Q: The target is the UPF0506 domain-containing protein from Hymenolepididae: MYALNLVLFACFFALVKSQGVCKNFGEWCDGTVFNRCCGNLQCELTGAFNGVCVFCLNKNHMCLHDSECCSGKCHWYKVCE

The starting minibinder is: SLATVAKALIEIAKILLPLVKKKVKKKKKEDNPEEADPLVKFLEKLIKETEELVKKNEDNEEKMEQYIAGLGELIEFQKAIL

Predicted starting complex, target first:
Amino acid sequence: MYALNLVLFACFFALVKSQGVCKNFGEWCDGTVFNRCCGNLQCELTGAFNGVCVFCLNKNHMCLHDSECCSGKCHWYKVCE
Amino acid sequence: SLATVAKALIEIAKILLPLVKKKVKKKKKEDNPEEADPLVKFLEKLIKETEELVKKNEDNEEKMEQYIAGLGELIEFQKAIL
């Protein structure tokens, strides 16, 4: 009972902490949920915890899906074409 | 402590990096190898810069939360490649 409640409280508290206002185009982002870009904007990182919200990722930036890249292609090695 | 958690996550990221490098090199022969090297270099940069930040800010709980979240994202990214 108490152990489960503490876990649920910690998860809820973490989610509440991550409820900050999302960042718009051209604003600073850090690649975490704490400073995330709004909507479909992508956080284009240039270093650890240092990025800018963009509409799409430029060549050689880390990606997971084709739609994240300005070219529309995310290579199998997970950088934008 | 949160700094201890962050340091453990850094070690996990360091363990995963050579596996990512091996995966990329293995598939490099099959496709276009010239485009893969920037990824490994950038991941290495992220790990090193994060490790330096953790060392500098060990007592700052708010920053440790940020670093832990970022390391989680980095590890998930490495897993997605593997």

A: All structures and binding outcomes here are predicted by a model rather than measured.

Q: True or false: the E35D mutant outperforms the starting design in binding the target.

A: False, the two are predicted to tie. Binder E35, on helix 2, only grazes target Y77 and V79. Aspartate keeps the charge on a shorter side chain and makes no lasting contact, but there is little to lose. The starting design remains the incumbent.

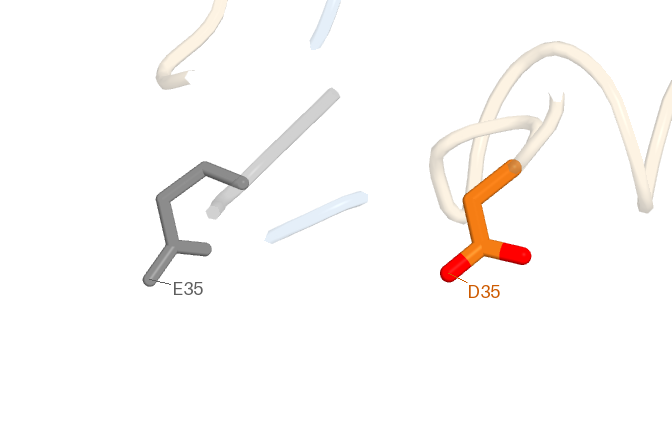
E35D with the old binder laid onto the new pose, the old side chain gray and the new one orange; target residues, blue in close-ups, are too distant to appear. Each close-up shows one of several predicted models, with close polar atoms joined by dashes; only those that persist from model to model count as bonds in the text.

Q: Up, down, or flat: how does L46T/I81D affect binding?

A: Sharply down, in the prediction. Binder L46 rests against target G47, A48 and M62, and binder I81 against target K78. The mutant cannot be placed reliably, so its contacts are unknown. Making two hydrophobic contact residues polar is the likely problem, though their shares cannot be separated.

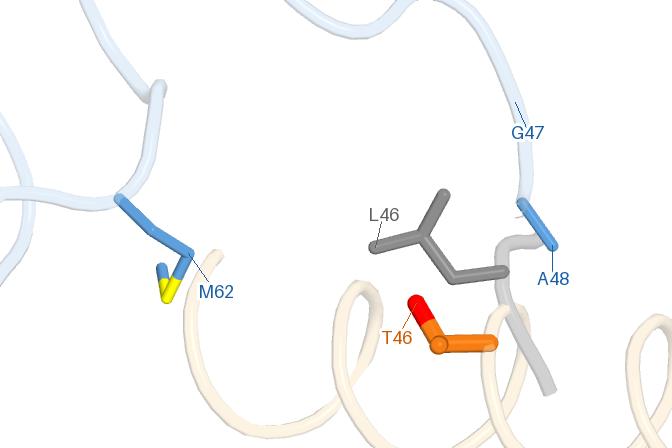
L46T with target G47, A48 and M62.

Q: If the incumbent acquires E62D, which way does binding move?

A: Probably nowhere; the prediction stays flat. Neither acid at this helix 3 position holds a contact with the target. Binder K23 picks up target W76 elsewhere, without apparent benefit.

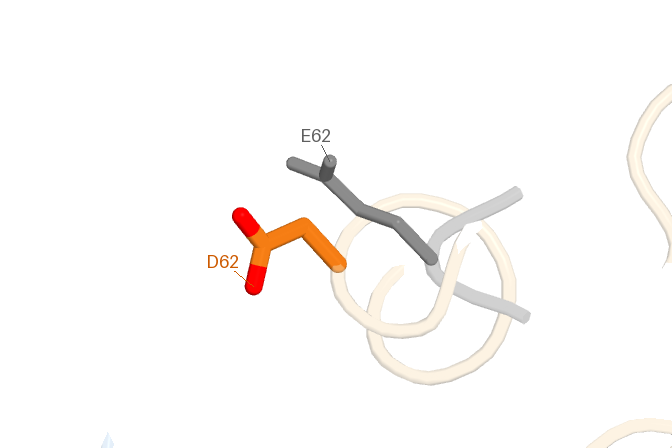
E62D, with no target residue near enough to draw.

Q: Predict the consequence of A69Q/E73R for target engagement.

A: No change is expected. On helix 3, A69 sits against target T32 and F34. Glutamine keeps both and reaches target V33, hydrogen bonding to its backbone. Arginine bonds to the backbone of target G31, which E73 only brushes. Binder Q66, however, loses its packing against target F49, perhaps offsetting those gains. Neither mutation is kept.

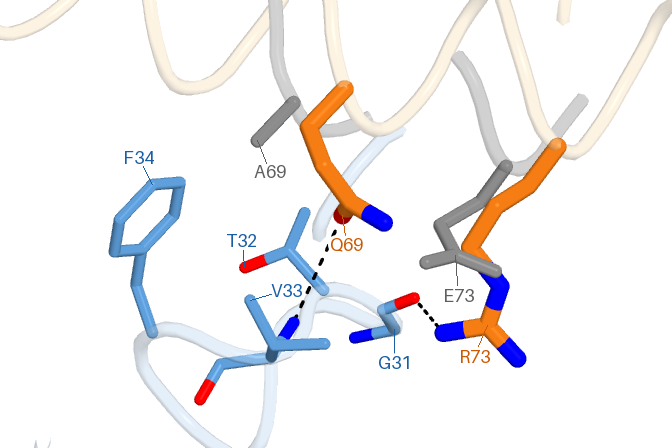
A69Q/E73R with target G31, T32, V33 and F34.

Q: True or false: Q66E/Y67F outperforms the incumbent.

A: False, it is predicted to underperform badly. Binder Q66 hydrogen bonds to target D30 and lies against target F49. Glutamate instead touches target F34 and puts a negative charge near D30. Binder residue 67 meets F49 with or without its hydroxyl, so repulsion between the acids is the likelier cause, although the mutations come together.

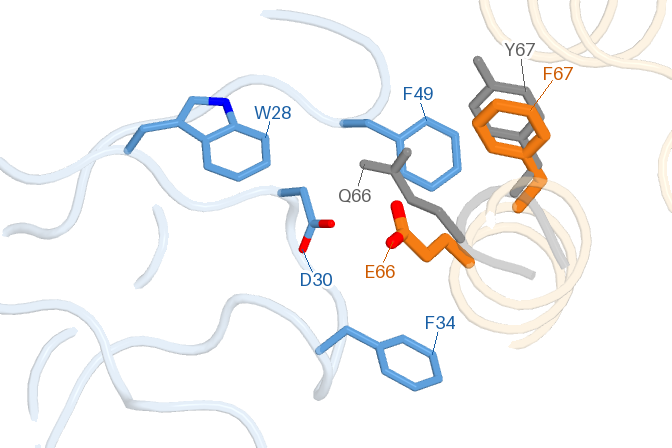
Q66E/Y67F with target W28, D30, F34 and F49.

Q: Up, down, or flat: what does P38S/T50V do to binding?

A: Flat, as modelled. Binder position 38 has no persistent contact either way, and valine, shaped much like threonine, preserves the contact with target F49. Binder F42 loses target L45, and binder E65 loses its salt bridge to target K17, at no evident net cost.

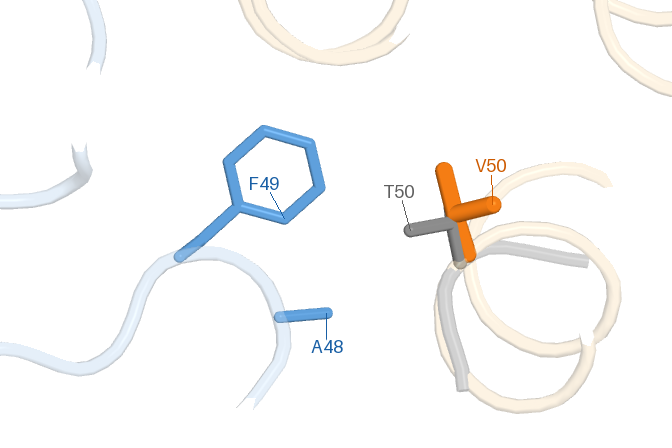
T50V with target A48 and F49.

Q: Suppose the incumbent acquires E35V. Where does binding go?

A: It is predicted to stay level. Valine settles against target Y77 and V79, which glutamate only skims. A nonpolar side chain suits those neighbours chemically, but the added contact brings no clear advantage, and E35 stays.

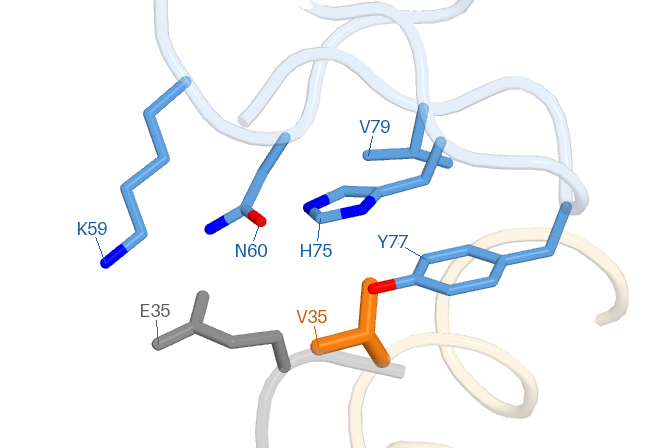
E35V with target K59, N60, H75, Y77 and V79.

Q: What do you predict for engagement with V24D/G70L?

A: Much weaker engagement is expected. Binder V24 lightly touches target W76 and Y77, as binder G70 does target T32 and F49. The mutant has no trustworthy bound arrangement to inspect. Leucine may crowd a spot where glycine allows close approach, or aspartate may put charge into nonpolar surroundings.

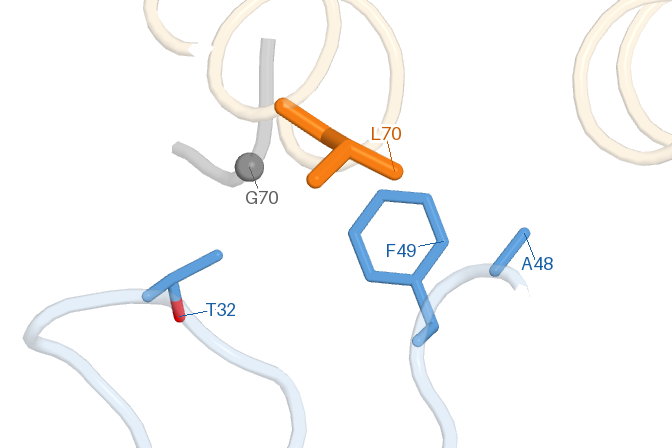
G70L with target T32, A48 and F49.

Q: True or false: K27A/A36G binds better than the incumbent.

A: False, the computed result is a tie. On helix 1, alanine still meets target W76, suggesting that this contact does not need lysine's length or charge. Glycine gives up a faint touch on target Y77, while binder K23 joins in against W76.

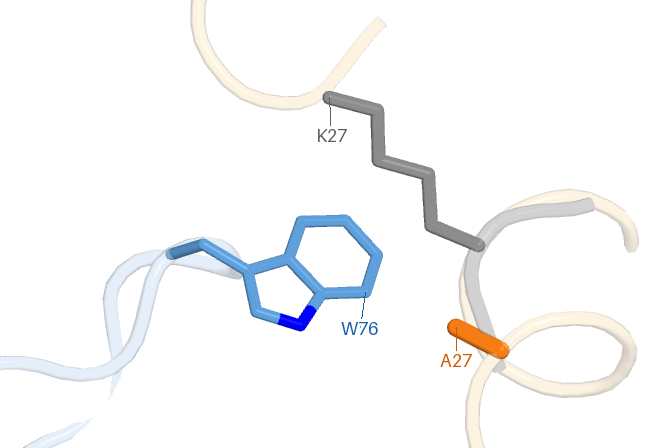
K27A with target W76.

Q: Up, down, or flat for L53W?

A: Far down, by prediction. On helix 2, L53 is one of several binder residues surrounding target F49, whereas tryptophan makes no stable target contact. Its broad, rigid ring probably cannot fit where leucine does, so the extra hydrophobic surface goes unused.

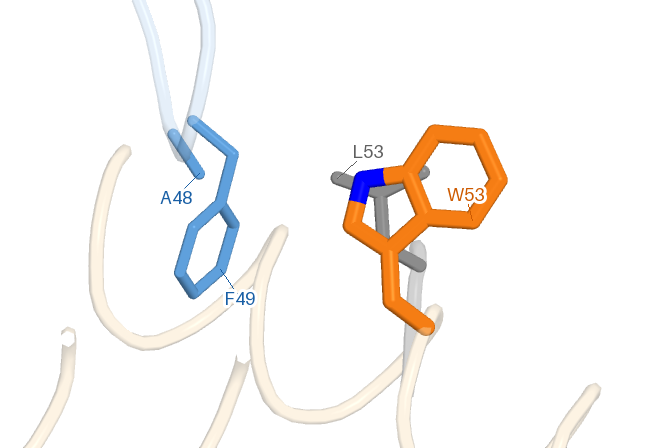
L53W with target A48 and F49.

Q: If the incumbent takes on D31G/E65D, which way does binding move?

A: Most likely nowhere, according to the model. Glycine removes a binder loop's glancing contact with target W76, and neighbouring binder N32 takes up that ring. At binder position 65, the salt bridge to target K17 gives way to packing against target F34. That bridge again looks dispensable.

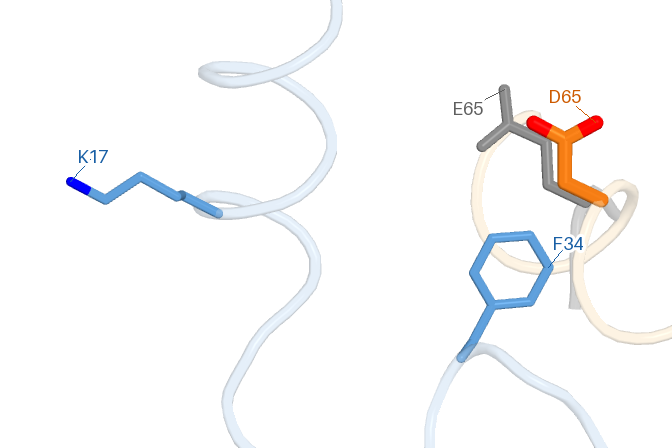
E65D with target K17 and F34.

Q: Predict the consequence of L46D for engagement.

A: Predicted engagement is far weaker. Leucine covers target G47, A48 and M62, and with aspartate no dependable complex emerges. This single mutation shows that position 46 matters in itself. Burying a carboxylate against that largely nonpolar patch would strip away its water with no countercharge, which plausibly explains the loss.

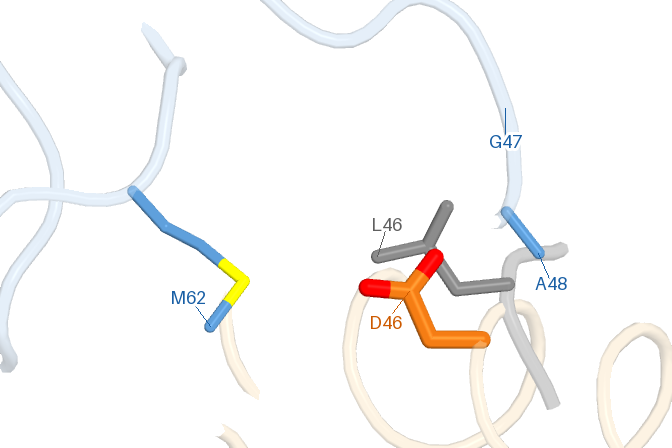
L46D with target G47, A48 and M62.

Q: True or false: K29H/E35P outperforms the incumbent.

A: True, it is predicted to bind better, and it becomes the incumbent. Binder loop position 29 makes no sustained contact before or after. Proline rests against target Y77, which glutamate only grazes, while binder E65 loses its bridge to target K17. Proline often pairs well with aromatic rings and may also steady the start of helix 2. Valine reaches Y77 without a gain, so contact alone is an incomplete explanation, and K29H may contribute.

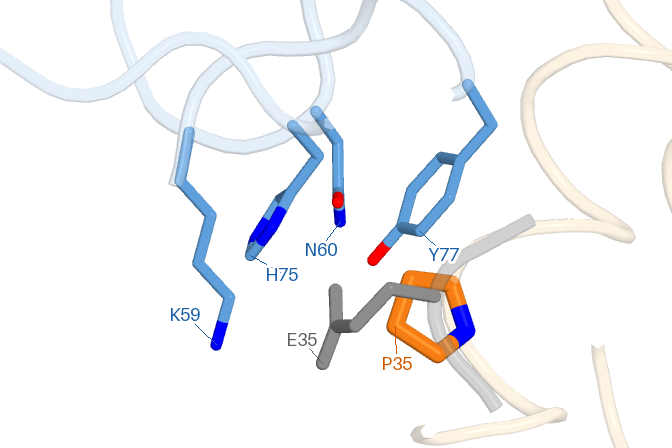
E35P with target K59, N60, H75 and Y77.

Q: Up, down, or flat: how does L39Q/Q66K affect this incumbent?

A: Down, in the model. Binder L39 contacts target M62 and V79; glutamine keeps V79, adds target Y77 and hydrogen bonds to its backbone. Binder Q66, now only loosely touching target D30, F49 and nearby residues, becomes a lysine lying against F49. Among other shifts, binder L43 replaces L46 against M62. These contacts do not reveal which mutation hurts.

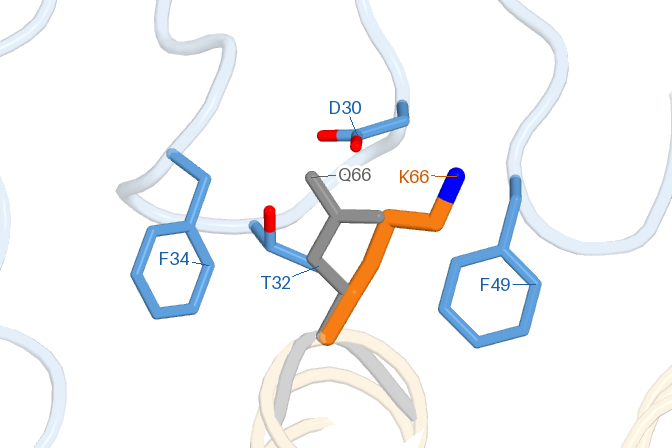
Q66K with target D30, T32, F34 and F49, the old binder laid onto the new pose.

Q: Suppose the incumbent acquires Y67L/A69Q. Which direction does binding take?

A: Steeply downward, the prediction says. Leucine still touches target F49, and glutamine again adds target V33 and its backbone to alanine's contacts with T32 and F34. Since A69Q is tolerated alongside E73R, suspicion falls on losing the aromatic ring at binder position 67, though the contacts show no obvious defect.

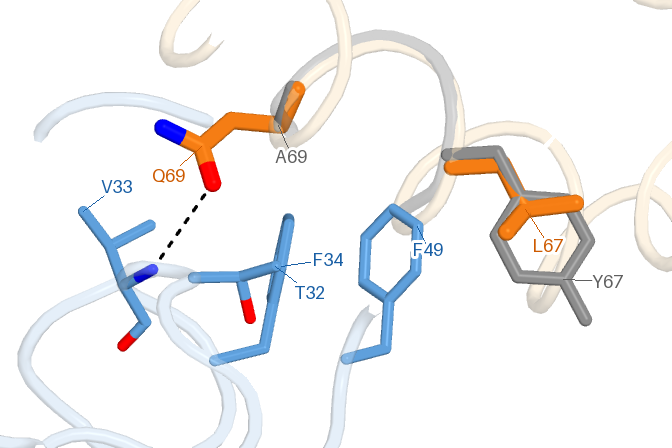
Y67L/A69Q with target T32, V33, F34 and F49.

Q: Predict what F42I/F77L does to engagement.

A: It is expected to weaken greatly. Binder F42 spans target L45, T46, G47 and M62, but isoleucine reaches only M62. Binder F77 contacts target M62, L64 and K78, and leucine drops L64. Binder L46 and L53 also lose target G47 and F49, respectively. Shrinking both side chains appears to loosen packing across the interface.

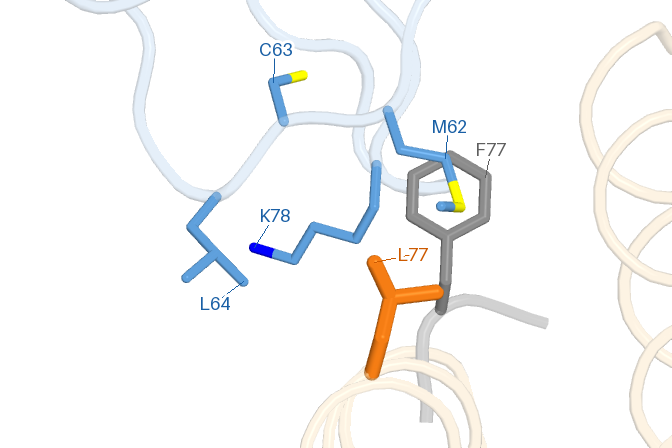
F77L with target M62, C63, L64 and K78.

Q: True or false: E73R/F77I beats the incumbent.

A: True, predicted binding improves, and both mutations join K29H/E35P. Isoleucine retains target M62, L64 and K78, so that patch does not require an aromatic ring. Arginine, like glutamate, only skims target G31. Elsewhere, binder L39 gains target Y77, binder E65 gains target F34, and binder A80 gains target K78. The smaller residue may let helix 3 settle closer, but neither mutation is tested alone.

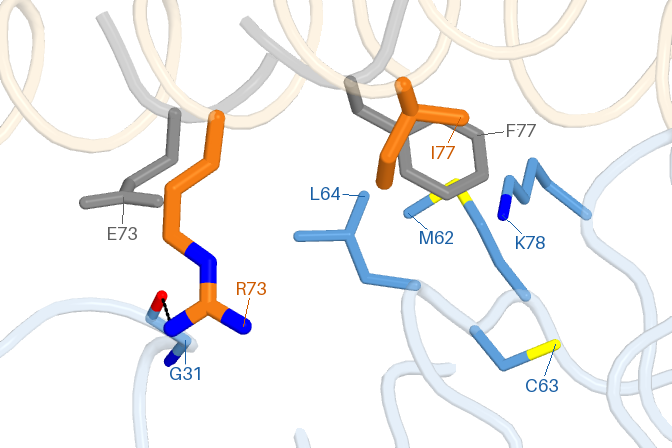
E73R/F77I with target G31, M62, C63, L64 and K78.

Q: Up, down, or flat for K23I/I77K?

A: Down by a wide margin, as computed. Isoleucine at binder position 23 makes fuller contact with target W76. Lysine at 77 keeps target M62 and L64 but loses target K78, and binder L46 again yields M62 to binder L43. A positive charge on a hydrophobic patch beside another lysine is the more plausible culprit, though K23I is not cleared.

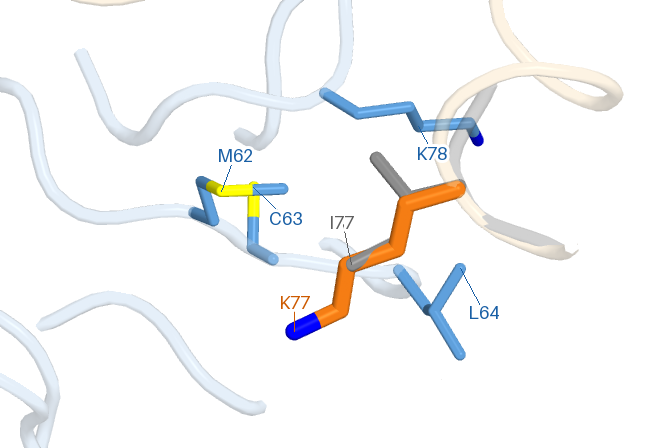
I77K with target M62, C63, L64 and K78.

Q: If the incumbent acquires L39Q alone, which way does binding move?

A: Upward, by prediction, and the mutation is kept. Glutamine preserves leucine's packing against target Y77 and V79 while hydrogen bonding to the backbone of target Y77 and K78. Binder A36 also closes onto Y77. The amide probably helps by satisfying backbone groups that leucine cannot. This points to Q66K as the trouble in L39Q/Q66K, although that mutant also lacks E73R/F77I.

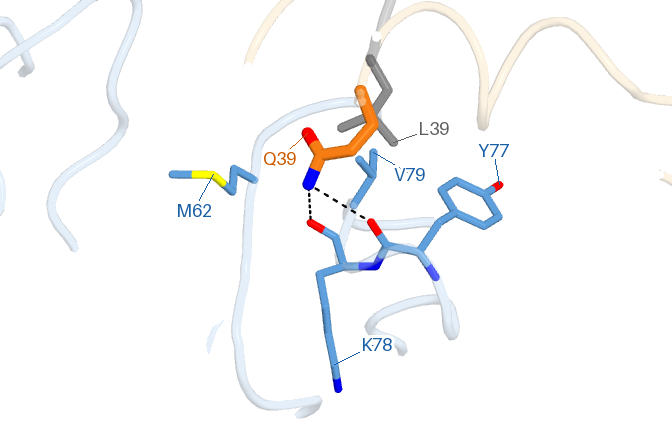
L39Q with target M62, Y77, K78 and V79.

Q: Which design is best overall?

A: The K29H/E35P/L39Q/E73R/F77I mutant, which has a confidently modelled interface and is predicted to bind far better than the starting design. Its sequence is: SLATVAKALIEIAKILLPLVKKKVKKKKHEDNPEPADPQVKFLEKLIKETEELVKKNEDNEEKMEQYIAGLGRLIEIQKAIL

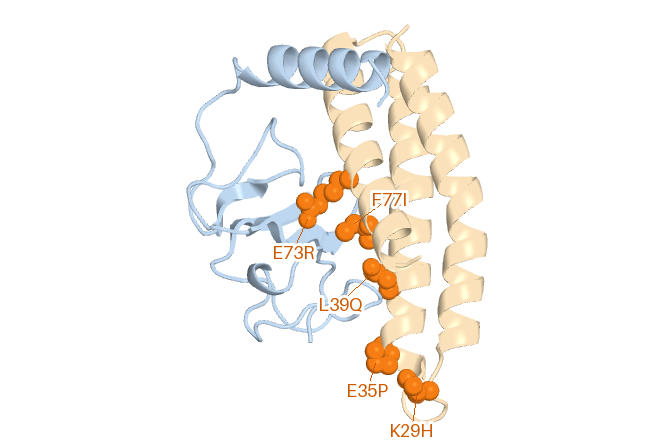
The final complex, with the target pale blue, the binder pale orange and side chains that differ from the start as orange spheres.

Q: What does this target want from a binder?

A: The predictions favor closely fitted hydrophobic side chains on helices 2 and 3. Binder F42 and L46 cover the target's L45 to A48 stretch and M62, while binder I77 lies over target M62, L64 and K78, with binder I81 alongside. Target F49 is surrounded by binder T50, L53, Q66 and Y67. Threonine or valine serves at 50, leucine fits at 53, and glutamine and tyrosine are the safest choices at 66 and 67.

Around target Y77 to V79, the predictions favor packing combined with backbone hydrogen bonds from binder Q39. They also favor P35, though its benefit is seen only together with H29, as that of I77 is only with R73. Binder positions 27, 62 and 65 tolerate the substitutions tried.

They disfavor aspartate at binder position 46 and tryptophan at 53. Paired mutations suggest also avoiding charge at 66, especially an acid near target D30, charge at 24, 77 or 81, a smaller side chain at 42, and bulk at 70. Extra contacts at the rim often leave predicted binding unchanged, so preserving the central packing comes first.